Substitutions in a minibinder against a DUF4879 domain-containing protein

The starting design was an 87-residue minibinder that rested two helices against its target and laid a strand alongside one of the target's loops. That target was a DUF4879 domain-containing protein from Pectobacteriaceae, possibly represented by a single domain. Every structure and every judgement of binding here came from computation, not from experiment.

Target sequence: MRISTKISFTLGMVVAALSPVYAQSVEEPVQTVITALDSPLADNPLYARSEQNTASAEHGPLRAPAPALSSVRVYSVYSAQKGGWQAVPSGTFSLSGYTGGTLRIAVLETGYGGNRIGWINGGQTSPYQVNAVCIVNGRYTETCPAGTIVSGWMAYFNADNLSSVVFRYQSTSINSPNRTLSTSLNIQ

Starting binder sequence: MITKEEILKRREAYQALVDFLEENSGGPGGRVPWEEVFEEVKDNEELREVFELFLDAEVVEILAEGNTAVAYLDKKEAEEIRKIIRE

The two are predicted to dock like this:
Amino acid sequence: MRISTKISFTLGMVVAALSPVYAQSVEEPVQTVITALDSPLADNPLYARSEQNTASAEHGPLRAPAPALSSVRVYSVYSAQKGGWQAVPSGTFSLSGYTGGTLRIAVLETGYGGNRIGWINGGQTSPYQVNAVCIVNGRYTETCPAGTIVSGWMAYFNADNLSSVVFRYQSTSINSPNRTLSTSLNIQ
Amino acid sequence: MITKEEILKRREAYQALVDFLEENSGGPGGRVPWEEVFEEVKDNEELREVFELFLDAEVVEILAEGNTAVAYLDKKEAEEIRKIIRE
Repeated sequence: MRISTKISFTLGMVVAALSPVYAQSVEEPVQTVITALDSPLADNPLYARSEQNTASAEHGPLRAPAPALSSVRVYSVYSAQKGGWQAVPSGTFSLSGYTGGTLRIAVLETGYGGNRIGWINGGQTSPYQVNAVCIVNGRYTETCPAGTIVSGWMAYFNADNLSSVVFRYQSTSINSPNRTLSTSLNIQ
Repeated sequence: MITKEEILKRREAYQALVDFLEENSGGPGGRVPWEEVFEEVKDNEELREVFELFLDAEVVEILAEGNTAVAYLDKKEAEEIRKIIRE
């Protein structure tokens, strides 16, 4: 079996006597410096659920509270027009009066996800920063003491200087089944 | 709880995952960036299932490190898994 496989990739790799750059394709280096902002969890605290809410995690792993990706949501939108981070209540589909200048989107993941993809106005984009989120003194924080168990992630997206935003997001759970959760928000 | 029967049923997957975590962390007690672990298992359903069992059994923990997260492989648990695999 290796011979047939080698024939296939050997022709490709013998042609790679052409440069490895050919295989990678020439990619224009894009160096975008995006200034990180303070966490929206400082201005809009999120408290850990009660013992009743963790009872379902009690029936899962013996002690890991929720390793599976269980939710994704736009937690907050930073808007220069609104004067900073603005809480986004669950179930919000659109915001008005937000655009103009700095505009950032913070997506909170509960549980363990990855392969994060955002779309802004149909253009696929990656978060400019992804921070671990943990629980300290009953509150979610991005300022985690070293060695603290991670509870989720906050993923940040840059939408600066756009006048209208159709935002979509997805993240894929590491757990079985391989769940992909998504959320969306329109911002004007 | 990971049983001996489960480990032997998927011996190659357990071996591969423990090897990956140890090789990329400098051995037991080291740490592998979470994104590297996710990239390793995301396209292999069997490895994802084994990794989920590692999390459930605290063979692996996801720990904060600065703004990021690392996977920590417990030394004693890794040694137990390797012992079972060698049977």

Helices 3 and 4 of the binder surrounded target I174 with W34, F38, V41, R48 and F51. In strand 1, binder I62 and A64 made backbone hydrogen bonds to the target loop containing G147 to V150, while binder A69, in strand 2, lay against target W153. Each trial modified the best design so far, called the template, and was compared with it.

1. The substitution I62W replaced a strand 1 isoleucine that touched target Y112 and V150 and shared a backbone hydrogen bond with the latter. The variant ranked worse and was set aside. It could not be placed reliably on the target, so its contacts were unknown, although the indole may have been too large for the space.

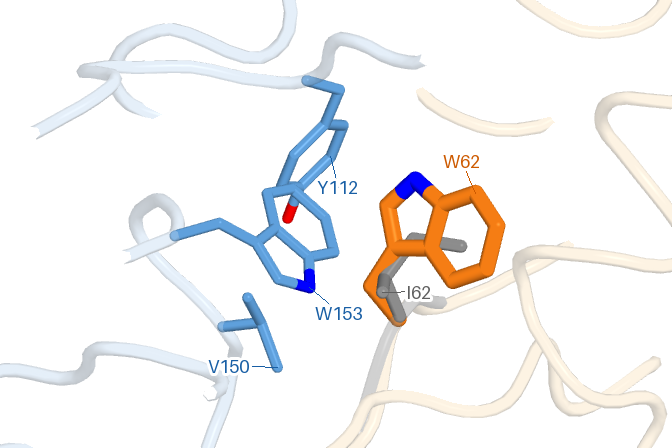
I62W laid onto the template's pose near target Y112, V150 and W153, with the old side chain gray, the new one orange and target residues blue. Each close-up shows one of several predicted models, with close polar atoms joined by dashes; only those that persist from model to model count as bonds in the text.

2. E49K+A57L altered helix 4, where E49 had grazed target S176 and A57 had made no consistent contact. Computed binding was essentially unchanged, and the template was retained. Neither new side chain engaged the target steadily, which probably explained the indifference, though binder E52 gained packing and a hydrogen bond with target S176.

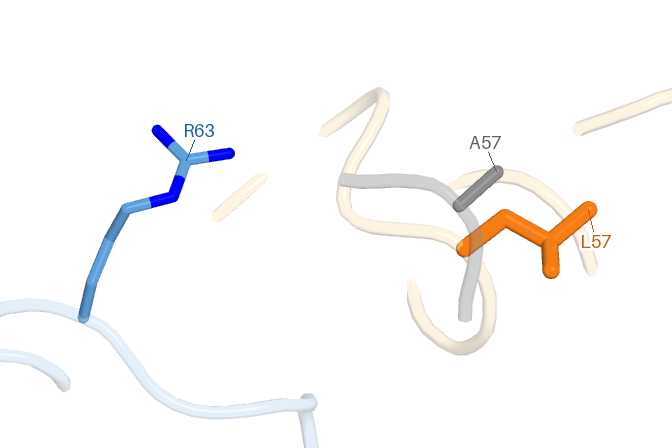
The A57L substitution, shown with target R63.

3. In R48V+L63S, the helix 4 arginine had rested on target I174 and N178, and the strand 1 leucine on target G147 and I149. The pair was predicted to impair binding and was not kept. No dependable pose emerged. Both replacements shortened a contacting side chain and may have cost packing, but their effects could not be separated.

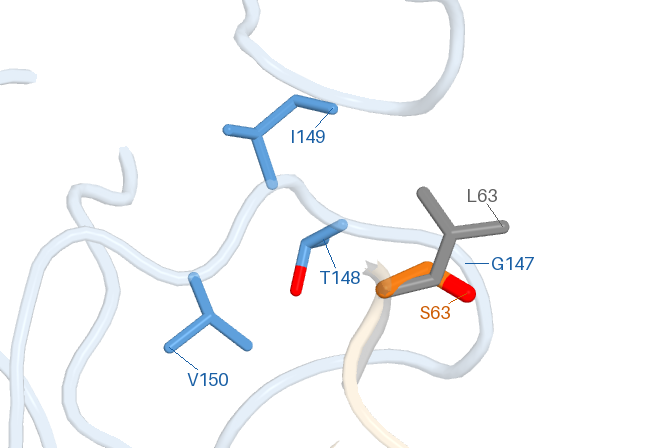
L63S beside target G147, T148, I149 and V150.

4. W34F+K42S changed two residues of helix 3: W34 had lain against target W153 and I174, and K42 had only brushed target N115. Computed binding went down sharply, so the template stood. The variant's placement was uncertain. Losing the broad indole surface was a plausible cause, although a contribution from K42S could not be excluded.

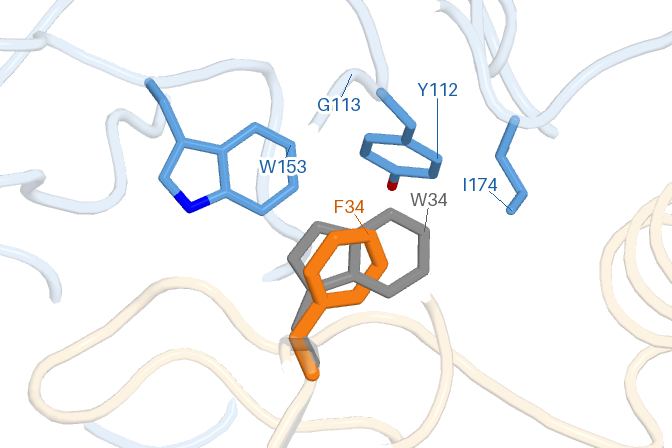
W34F laid onto the template's pose, with target Y112, G113, W153 and I174.

5. E58R reversed the charge of a binder loop residue that had formed a salt bridge with target R63. This variant was predicted to bind more tightly and became the template. The arginine lay against target L62 and hydrogen-bonded to the backbone of target A64. Its long reach and hydrogen-bond donors may have outweighed the lost ion pair in this pose.

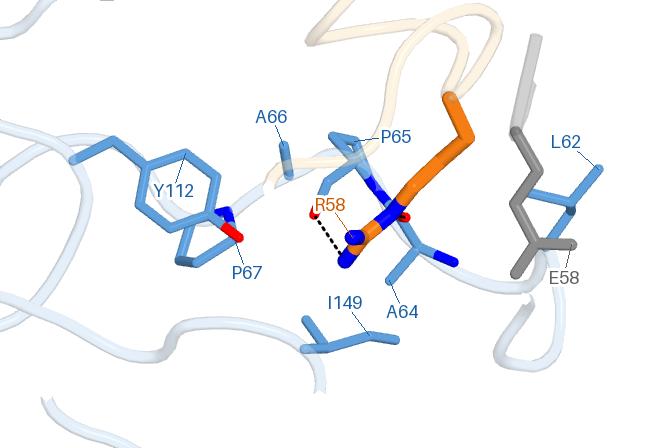
E58R with target L62, A64, P65, A66, P67, Y112 and I149.

6. A69L enlarged the strand 2 alanine that sat against target W153. The modelled interface deteriorated severely, and the substitution was discarded. No reliable arrangement of the complex was obtained. A methyl group presumably fitted close to the target's aromatic ring where a leucine could not.

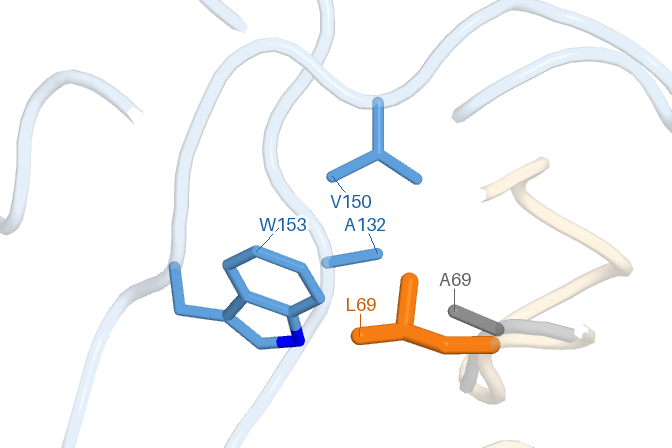
A69L laid onto the template's pose, with target A132, V150 and W153.

7. A64L replaced the binder's strand 1 alanine, which touched target C144 and made backbone hydrogen bonds with target G147 and T148. It ranked far worse, leaving the template in place. The model gave no trustworthy pose. Because backbone pairing requires a close approach, the longer side chain may have held the two chains apart.

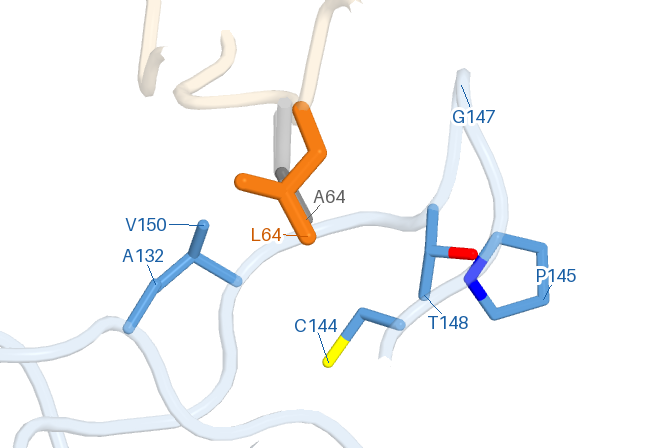
A64L among target A132, C144, P145, G147, T148 and V150.

8. A64I put a β-branched residue in place of the same alanine, beside target C144, G147 and T148. The variant was predicted to bind much more weakly and was dropped. Its position was again unresolved. That leucine and isoleucine fared alike suggested that bulk, wherever the side chain branched, was the difficulty.

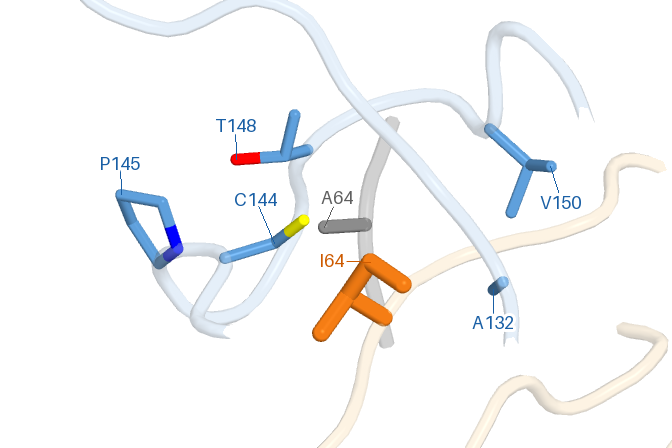
A64I among target A132, C144, P145, T148 and V150.

9. R48L removed a helix 4 arginine that, in this template, only skimmed target I174 and N178. The ranking stayed about level, and the template was kept. The leucine found no lasting contact, so the arginine had apparently contributed little here. This pointed tentatively to L63S in trial 3, although that trial had used valine at position 48 and an earlier template.

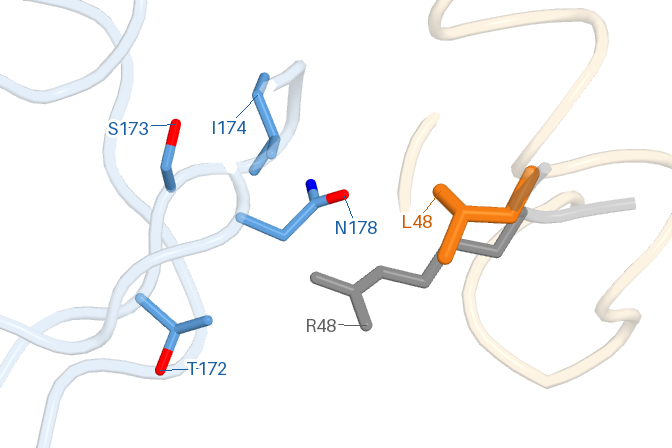
R48L near target T172, S173, I174 and N178.

10. P28S+E52V replaced a loop proline with no regular target contact and a helix 4 glutamate that touched target I174 and N175 and hydrogen-bonded to target N178. The modelled interface improved greatly, and both substitutions entered the template. The pose shifted, with V52 still against target I174 and N175. Binder W34 gained packing with target Y112 and a hydrogen bond to the backbone of target G113, which binder F38 now also touched. A compact nonpolar residue may have suited target I174 better than a carboxylate, but removing the proline could also have let the binder resettle, so neither substitution could be credited alone.

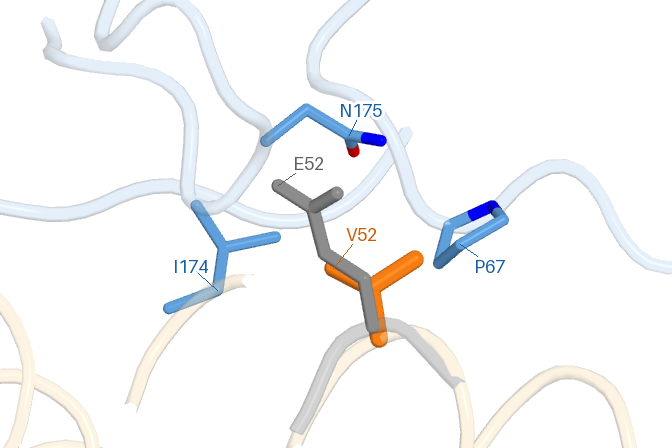
E52V with target P67, I174 and N175, the previous binder laid onto the variant's pose.

11. L63Y introduced an aromatic ring where the strand 1 leucine had met target G147 and I149. Computed binding fell steeply, and leucine was retained. The binder adopted a different pose, with the tyrosine against target R63, A64 and P65. The larger, more polar side chain probably fitted poorly at the original site.

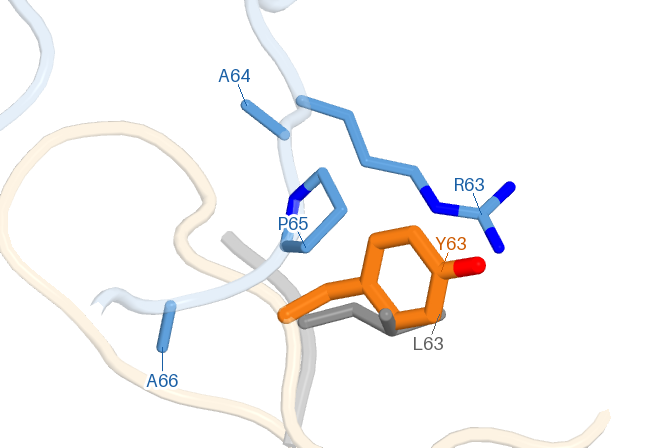
L63Y with target R63, A64, P65 and A66, the previous binder laid onto the variant's pose.

12. V52M lengthened the helix 4 side chain that lay on target I174 and N175. It was predicted to impair binding and was not carried forward. Methionine kept the contact with N175 but lost that with I174, suggesting that this position depended on a compact shape as well as nonpolar character.

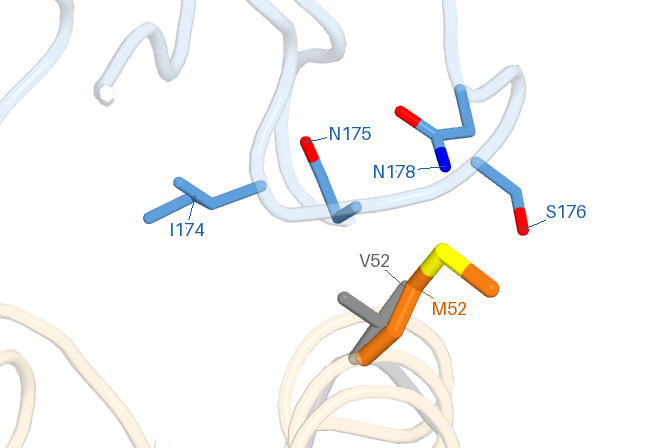
V52M with target I174, N175, S176 and N178, the previous binder laid onto the variant's pose.

13. R58E restored the original loop glutamate, replacing an arginine that by now made only glancing contact with target R63. Computed binding went up, and this variant became the template. The glutamate itself had no stable partner on the target. Elsewhere, binder V52 and D56 gained contact with target P67, and binder R48 exchanged packing on target I174 for a hydrogen bond to the backbone of target N175. The contacts at position 58 did not explain the gain; taken with trial 5, it suggested that the preferred residue depended on the pose.

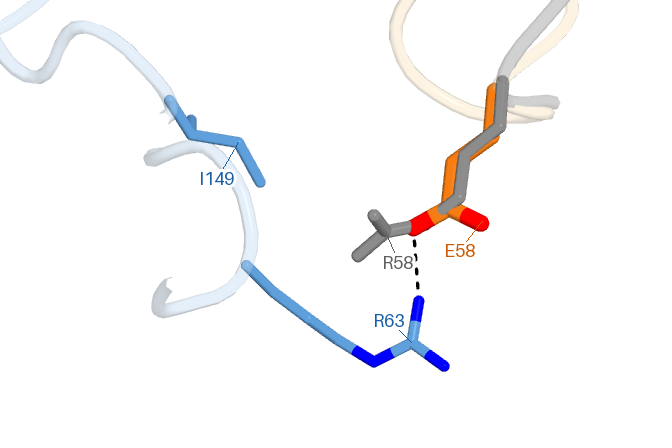
R58E shown with target R63 and I149.

14. L55V shortened a helix 4 leucine that reached both target P67 and Y112. Predicted binding was much the same, and the template did not change. Valine kept only the contact with P67, implying that reaching Y112 from this position mattered little.

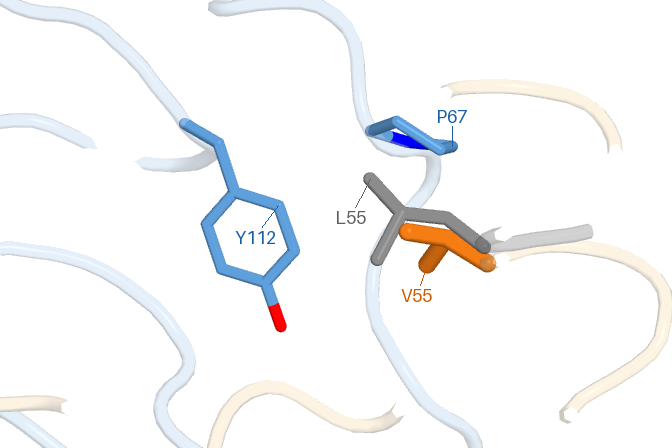
L55V beside target P67 and Y112.

15. E39G removed the side chain of a helix 3 glutamate that had no persistent contact with the target. The variant ranked about equal to the template and was not adopted. Glycine likewise made no steady contact, and its tendency to destabilize helices had no evident effect on the ranking.

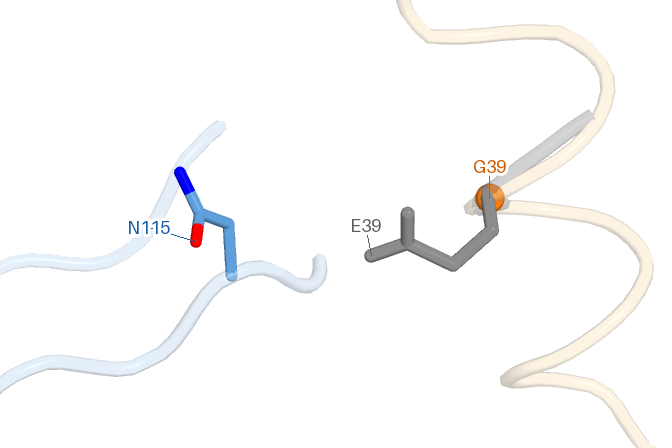
E39G shown with target N115.

The best design was the template from trial 13, which ranked far better than the start and had a confidently predicted interface. Because position 58 had returned to glutamate, it differed from the start only by P28S+E52V.

Final binder sequence: MITKEEILKRREAYQALVDFLEENSGGSGGRVPWEEVFEEVKDNEELREVFVLFLDAEVVEILAEGNTAVAYLDKKEAEEIRKIIRE

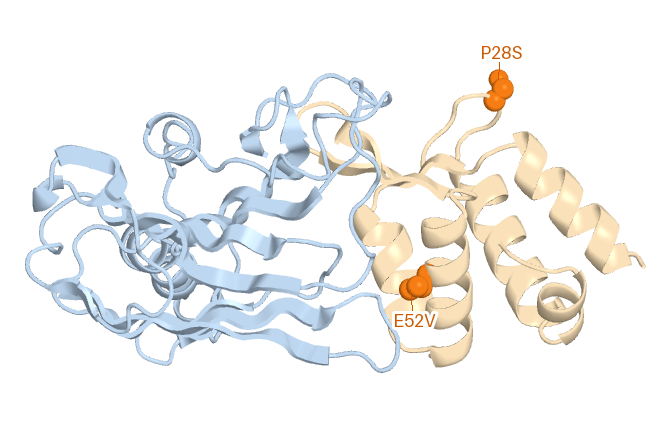
The final complex, with the target pale blue, the binder pale orange and the side chains of P28S+E52V as orange spheres.

Overall, the predictions favored a binder that enclosed target I174 in nonpolar side chains, here W34, F38, F51 and V52. Tryptophan at position 34 also reached target Y112 and W153 and hydrogen-bonded to target G113, although it was only ever replaced alongside another residue. At position 52, compact valine was preferred to methionine and, in combination with P28S, to glutamate.

The predictions also favored close backbone pairing with target G147, T148 and V150, supported by medium-sized aliphatic residues at binder positions 62 and 63 and by small alanines at 64 and 69. The clearest changes to avoid were large aromatic rings at the first two positions and bulkier side chains at the latter two. Binder positions 39, 48, 49, 55 and 57 each tolerated a replacement without a predicted gain, while the favored charge at position 58 varied with the template.